# Changing a nanobody against a DUF4288 protein

The target is a DUF4288 domain-containing protein from Verrucomicrobiae.

Target sequence: MYSNYSSRLVYWANVEFSYEPGSRHHGEYEGGFVYCFVQASDARDALEQFQIEFAGRKLGIRFIEFISLYADVPWQSEKDQLHYDKIAARASTSEEVIFDSFEIYERR

Starting nanobody, numbered sequentially along the chain: EVQLLESGGGLVQPGGSLRLSCAASGFNFNVYLMSWVRQAPGKGPEWVSGIIGALDLIYYADSVKGRFTISRDNSKNTLYLQMNSLRAEDTAVYYCARGSLSGRRGDYAYRGQGTLVTVSS

Computed backbone of the complex, before any changes:
Amino acid sequence: MYSNYSSRLVYWANVEFSYEPGSRHHGEYEGGFVYCFVQASDARDALEQFQIEFAGRKLGIRFIEFISLYADVPWQSEKDQLHYDKIAARASTSEEVIFDSFEIYERR
Amino acid sequence: EVQLLESGGGLVQPGGSLRLSCAASGFNFNVYLMSWVRQAPGKGPEWVSGIIGALDLIYYADSVKGRFTISRDNSKNTLYLQMNSLRAEDTAVYYCARGSLSGRRGDYAYRGQGTLVTVSS
């Protein structure tokens, strides 16, 4: 209950998904993975928001590589940092889940 | 640099128990999916169990549910696998692995040398 008054910070995750019945590409592609970003009070809140968003798009979550506070990233690549900083900045001013580019597995 | 070191394997009779350990370093252990993966002789790798510590989310393969328990100790950066009611088909090299989305390649890119578990009469 009191955690609902905590400041919200940007969390991110790399999520593998499947195309479920009703999704745009079901039957054409099996799935893929995508980095996703959201303002959340903690990692569990972030996961719950990702679950709602994926379900609304008819995407099943198959695997989560990590879920972490974005500010904690120890960047080793300036190119990668510049890329993801832009997405995290969009997430910091939005109530919505923000996605990087979807990486789609090849057709089977 | 990511380092994972497994230990605790050995020879055990069917129905016996073993506890595997994995010492982890070089990354934020708590936020990644940490997994146990096993490889029996002449077979491909089989995912056994995983945990994301920050979420207290725990997953098991159907073949080990109710017999194996994954856990962690953040103060020691150590992952554990308690294996009970062991069977001959559990014989394998067990690897500690950090989660990877190289799934299109089936990649367990961060794993240790493994620890051998042999279940035999």

All structures and outcomes here are predicted, and none is measured.

## Round 1: L55W

What does L55W do in CDR2?

By the score, it is far inferior to the starting design. Binder Leu55 rests against target Ala43, Arg44, Leu47 and Ile67, and its backbone hydrogen-bonds to Arg44. Tryptophan leaves no reliable pose, perhaps because its rings overfill this largely nonpolar patch.

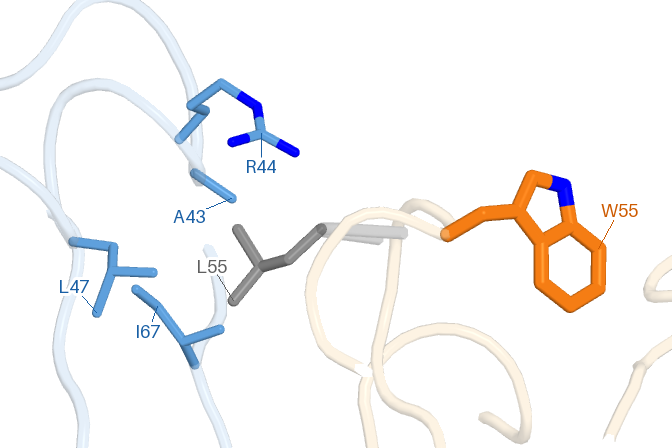
L55W laid onto the earlier pose by target Ala43, Arg44, Leu47 and Ile67, with the old side chain gray, the new orange and the target's residues blue. Throughout, dashed lines are the polar contacts of just the one model drawn; only those that persist from model to model count as bonds in the text.

## Round 2: L33Y and A54Y

How do L33Y and A54Y fare together?

The pair scores as far inferior to the start. Binder Leu33 touches target Phe63 and shares a backbone hydrogen bond with target Glu65, while binder Ala54 has no lasting contact. The nanobody's placement becomes uncertain, and either tyrosine could be crowding the interface.

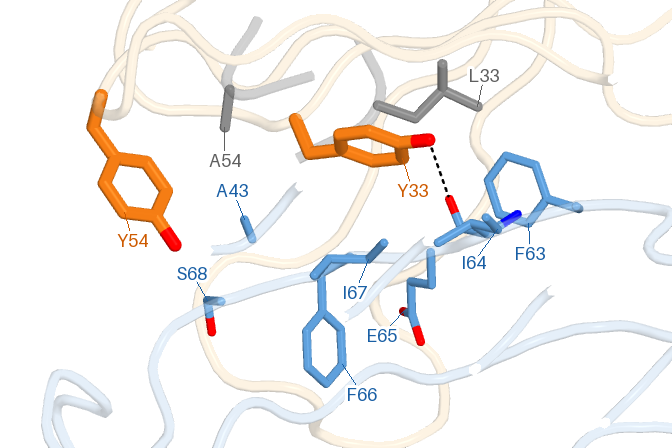
L33Y and A54Y with target Ala43 and Phe63 through Ser68.

## Round 3: Y32N and L55W

What if Y32N accompanies L55W?

The score is far inferior to the start's. Binder Tyr32 lies against target Glu65 and Phe66, and the variant cannot be confidently placed. L55W already has that effect alone, so the asparagine's share is unknown.

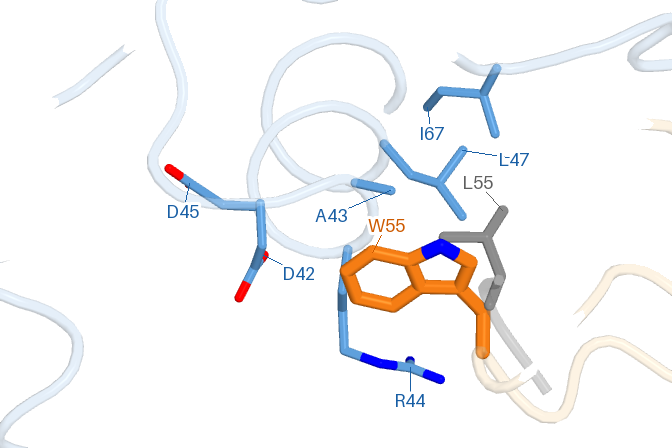
L55W laid onto the earlier pose near target Ala43, Arg44, Leu47 and Ile67.

## Round 4: R98N and S100L

How does CDR3 take R98N with S100L?

This variant is far inferior by the score, and the start remains the running best. Binder Arg98 and Ser100 only graze target Glu65, yet replacing them leaves the pose unresolved. Losing a positive charge and a hydroxyl near that acid may matter.

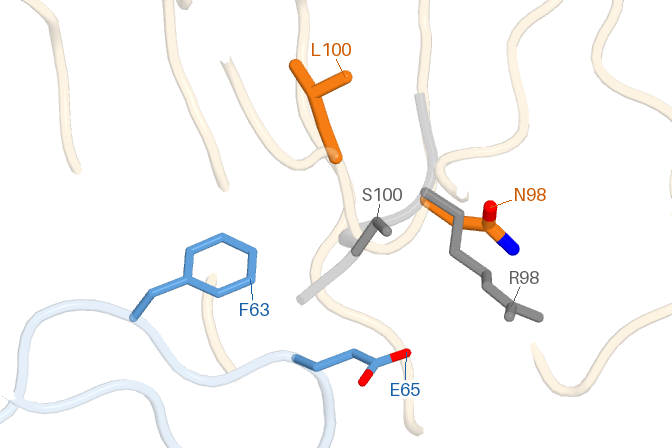
R98N and S100L laid onto the earlier pose beside target Phe63 and Glu65.

## Round 5: L101Y and R104G

What comes of L101Y with R104G?

The result is far superior by the score and becomes the running best. Binder Leu101 touched target Asn14, Val15, Glu16, Phe33, Phe63 and Glu65, and binder Arg104 touched target Phe33 and Tyr105. Neither replacement holds a steady contact.

Instead the nanobody shifts, bringing its Trp47, Ile52 and Leu55 against target Phe63, Phe66 and Ile64, respectively, while its Tyr32 leaves target Glu65. The gain may come from this hydrophobic packing, but neither change can be credited alone.

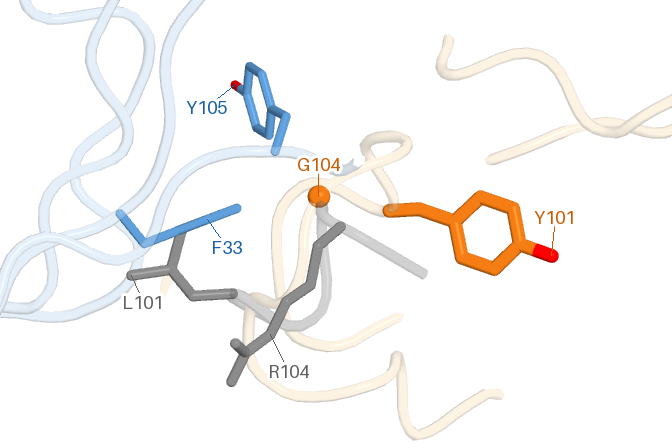
L101Y and R104G near target Phe33 and Tyr105, with the old binder laid onto the new pose.

## Round 6: Y59F

With both changes carried forward, what does Y59F do?

It scores as far inferior to the running best. Binder Tyr59 leans on target Phe63. Phenylalanine keeps the ring yet yields no dependable pose, suggesting a role for the hydroxyl that the contacts do not reveal.

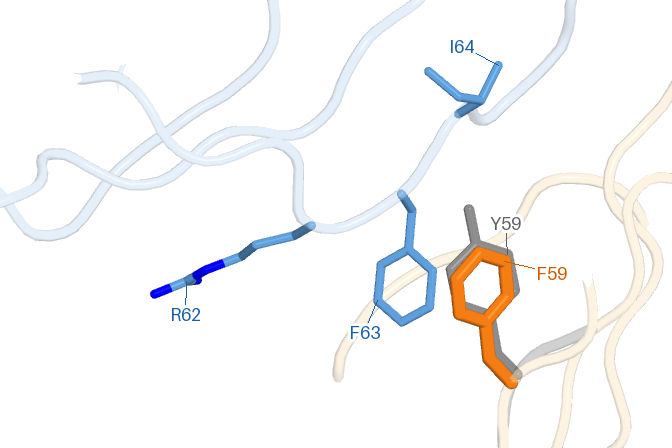
Y59F laid onto the earlier pose by target Arg62, Phe63 and Ile64.

## Round 7: L57H

Where does L57H stand?

The score rates it far inferior. Binder Leu57 just brushes target Arg44 and Leu47, and histidine leaves the docking uncertain. A polar ring may suit the neighboring target leucine poorly.

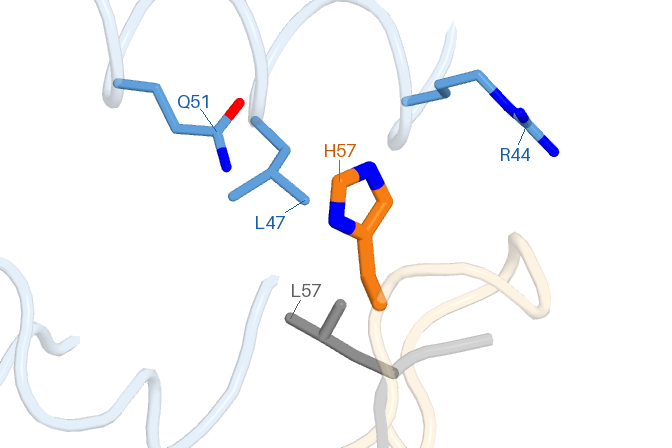
L57H with target Arg44, Leu47 and Gln51.

## Round 8: V31N and Y101P

What happens with V31N and Y101P?

Together they are far inferior by the score. Binder Val31 touches target Ser68 and pairs its backbone with target Ile67, while binder Tyr101 has no stable partner. No trustworthy pose emerges, possibly because asparagine disturbs CDR1 or proline constrains CDR3.

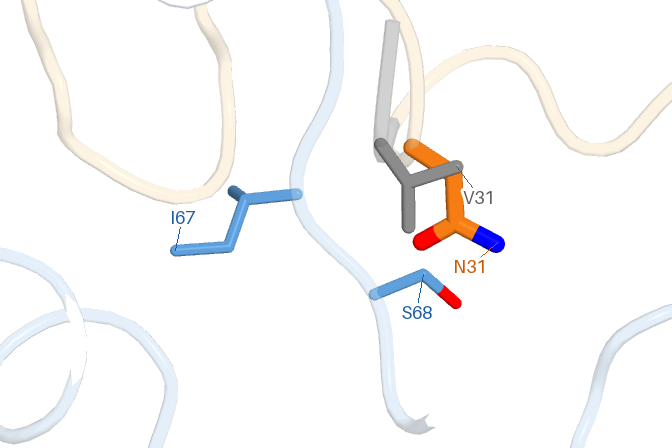
V31N laid onto the earlier pose beside target Ile67 and Ser68.

## Round 9: G106M

How does G106M compare?

Its score is far inferior to the running best's. Binder Gly106 has no persistent contact, whereas methionine reaches target Glu65. The pose moves, and binder Tyr32 and Arg105 gain contacts, but binder Ile52, Leu55 and Tyr59 lose target Phe66, Ile64 and Phe63, respectively. That hydrophobic packing seems the more valuable.

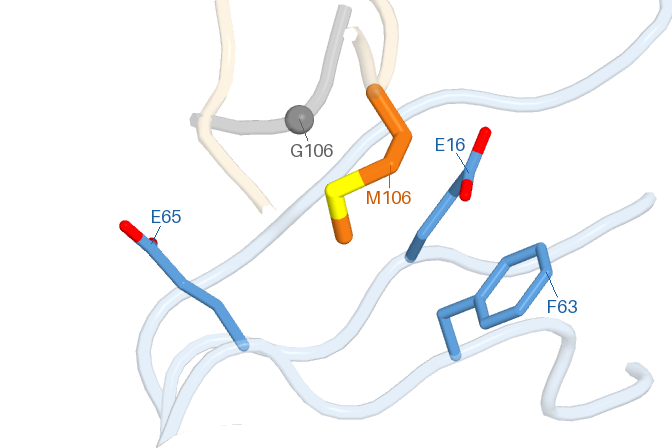
G106M near target Glu16, Phe63 and Glu65, with the old binder laid onto the new pose.

## Round 10: I52L and L55Y

What do I52L and L55Y bring?

They give a far inferior score. Binder residue 52 keeps target Ile64 but trades Phe66 for Ile67. Binder Tyr55 keeps target Ala43 and Ile67 but loses Leu47 and Ile64. Although binder Leu57 picks up target Leu47, binder Ser100 and Ser102 lose hydrogen bonds to target Glu16. As with tryptophan, an aromatic may fit position 55 poorly, though this round does not isolate it.

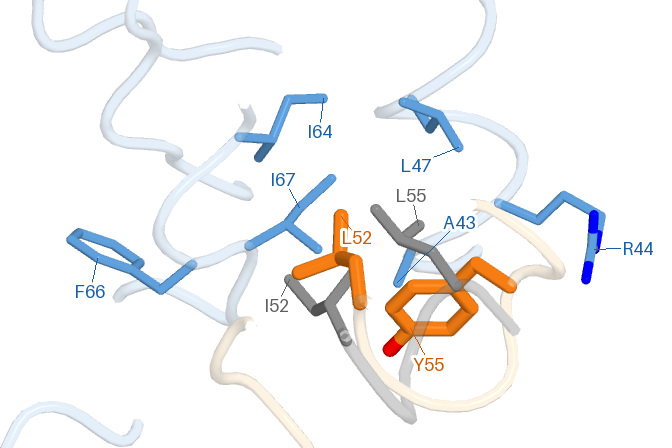
I52L and L55Y among target Ala43, Leu47, Ile64, Phe66 and Ile67.

## Round 11: A109K

What is the effect of A109K?

Judged by the score, it is far inferior. Binder Ala109 has no regular contact with the target, yet lysine leaves the pose in doubt. The contacts do not explain why.

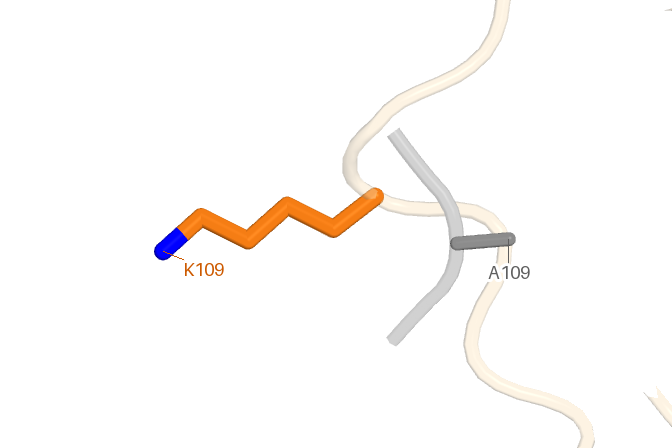
A109K laid onto the earlier pose, with no target residue close enough to draw.

## Round 12: Y32K

How does CDR1 respond to Y32K?

The variant scores as far inferior. Binder Tyr32 sits against target Phe66, and with lysine the complex has no convincing arrangement. A flexible, charged chain probably cannot replace the ring's packing, even with target Glu65 nearby.

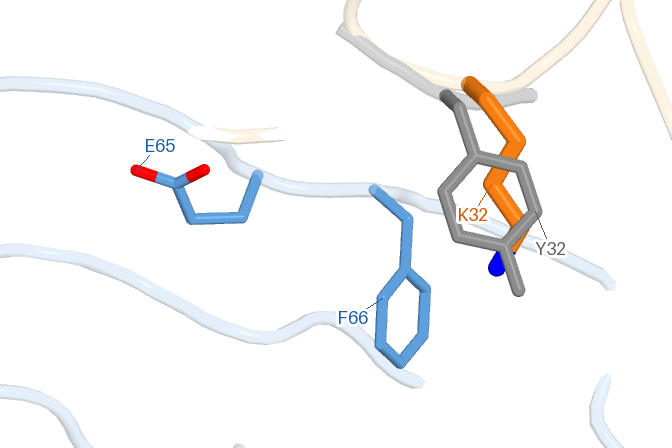
Y32K laid onto the earlier pose by target Glu65 and Phe66.

## Round 13: L33P and G99A

What about L33P with G99A?

The combination is inferior by the score. Binder Leu33 touches target Phe63 and Glu65 and bonds to the latter's backbone. Proline, which lacks an amide hydrogen, touches only target Phe66. Binder Ala99 meets target Glu65 and Phe66, where glycine only skimmed Glu65.

In the shifted pose, binder Val31 and Tyr32 lose their contacts. Binder Ile52 takes over the backbone bond to target Ile67, and binder Tyr101 engages target Phe66 and Ser68, which may partly compensate.

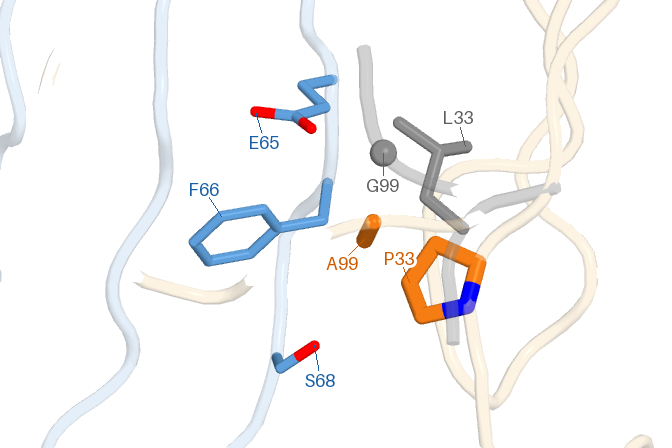
L33P and G99A by target Glu65, Phe66 and Ser68, with the old binder laid onto the new pose.

## Round 14: G99K

What does G99K do?

It is superior by the score and becomes the running best. Where glycine hardly reached target Glu65, binder Lys99 forms a salt bridge with target Glu16 and lies against Phe63. Lysine plausibly suits both, with a charged tip for the acid and a hydrocarbon stem for the ring.

As the pose adjusts, binder Tyr32, Leu55 and Leu57 gain target Glu65, Arg44 and Leu47, respectively, while binder Leu33, Trp47 and Ile52 each lose a packing contact.

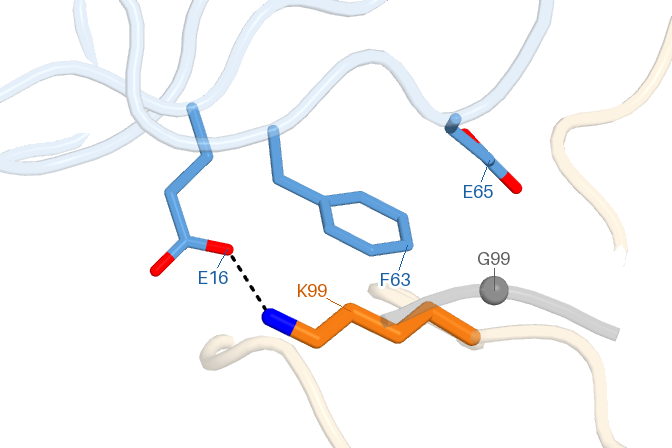
G99K with target Glu16, Phe63 and Glu65.

## Round 15: Y101I and G104R

With binder Lys99 kept, how do Y101I and G104R fare?

The score marks them far inferior. Binder Tyr101 by now hydrogen-bonds to target Glu16 and touches Phe33 and Glu65. Isoleucine touches more of the target but cannot make that bond. Binder Arg104 forms a salt bridge with target Glu106, where glycine only grazed Phe33 and Tyr105, and binder Arg105 loses target Tyr105. The pair resembles the starting leucine and arginine, again suggesting that broader contact here need not help.

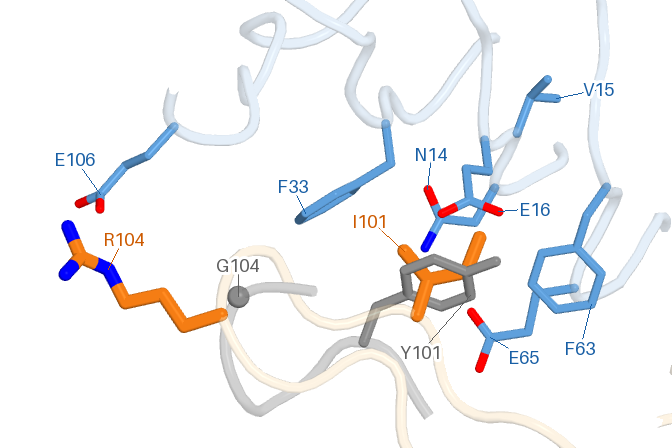
Y101I and G104R with target Glu16, Phe33, Phe63, Glu65 and Glu106.

## Round 16: R105M

How does R105M turn out?

By the score it is far inferior to the running best. Binder Arg105 rests on target Tyr105, whereas methionine finds no steady partner. Binder Lys99 also loses its salt bridge, and binder Leu55 and Leu57 lose target Arg44 and Leu47. Arginine's flat, charged group suits aromatic rings and may steady the whole pose.

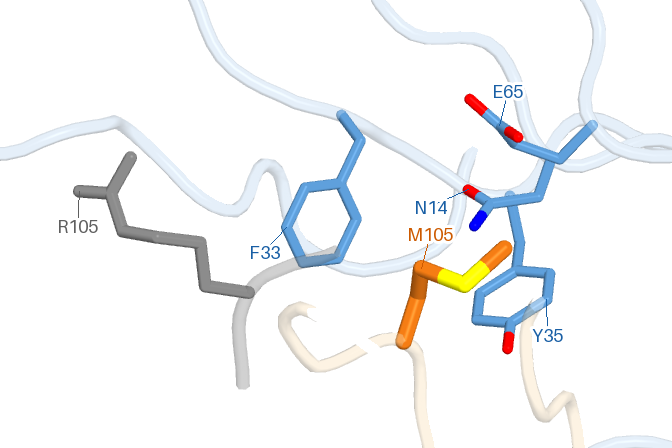
R105M near target Asn14, Phe33, Tyr35 and Glu65, with the old binder laid onto the new pose.

## What does this target want from a binder?

The overall best design carries L101Y, R104G and G99K and is far superior to the start by the score.

Its sequence: EVQLLESGGGLVQPGGSLRLSCAASGFNFNVYLMSWVRQAPGKGPEWVSGIIGALDLIYYADSVKGRFTISRDNSKNTLYLQMNSLRAEDTAVYYCARKSYSGGRGDYAYRGQGTLVTVSS

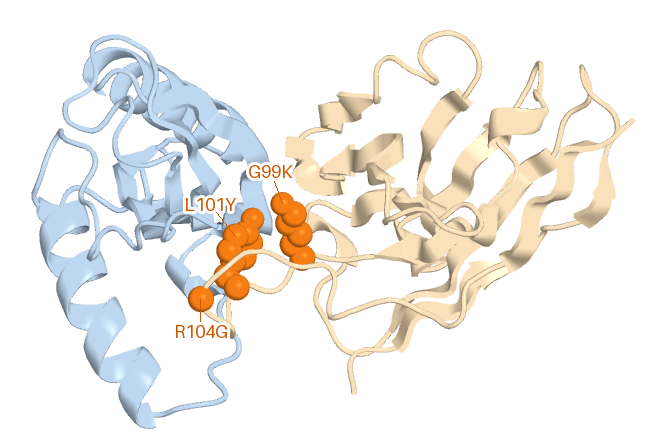
The final complex, with the target pale blue, the binder pale orange and the changed side chains as orange spheres.

The predictions favor backbone pairing of binder Val31 and Leu33 with the target strand at Ile67 and Glu65, with binder Tyr32's ring against target Phe66. In CDR2 they favor aliphatic side chains: Ile52 on target Ile64, and Leu55 and Leu57 on the target's helical Ala43, Arg44 and Leu47. In CDR3 they favor positive Lys99 and hydrogen-bonding Tyr101 at target Glu16, alongside a small Gly104, with Arg105 on target Tyr105.

On the binder, they disfavor aromatics at 55, histidine at 57, removing Tyr59's hydroxyl, lysine at 32 or 109, and methionine at 105 or 106. A new contact is worth judging by what the rest of the predicted interface gives up for it.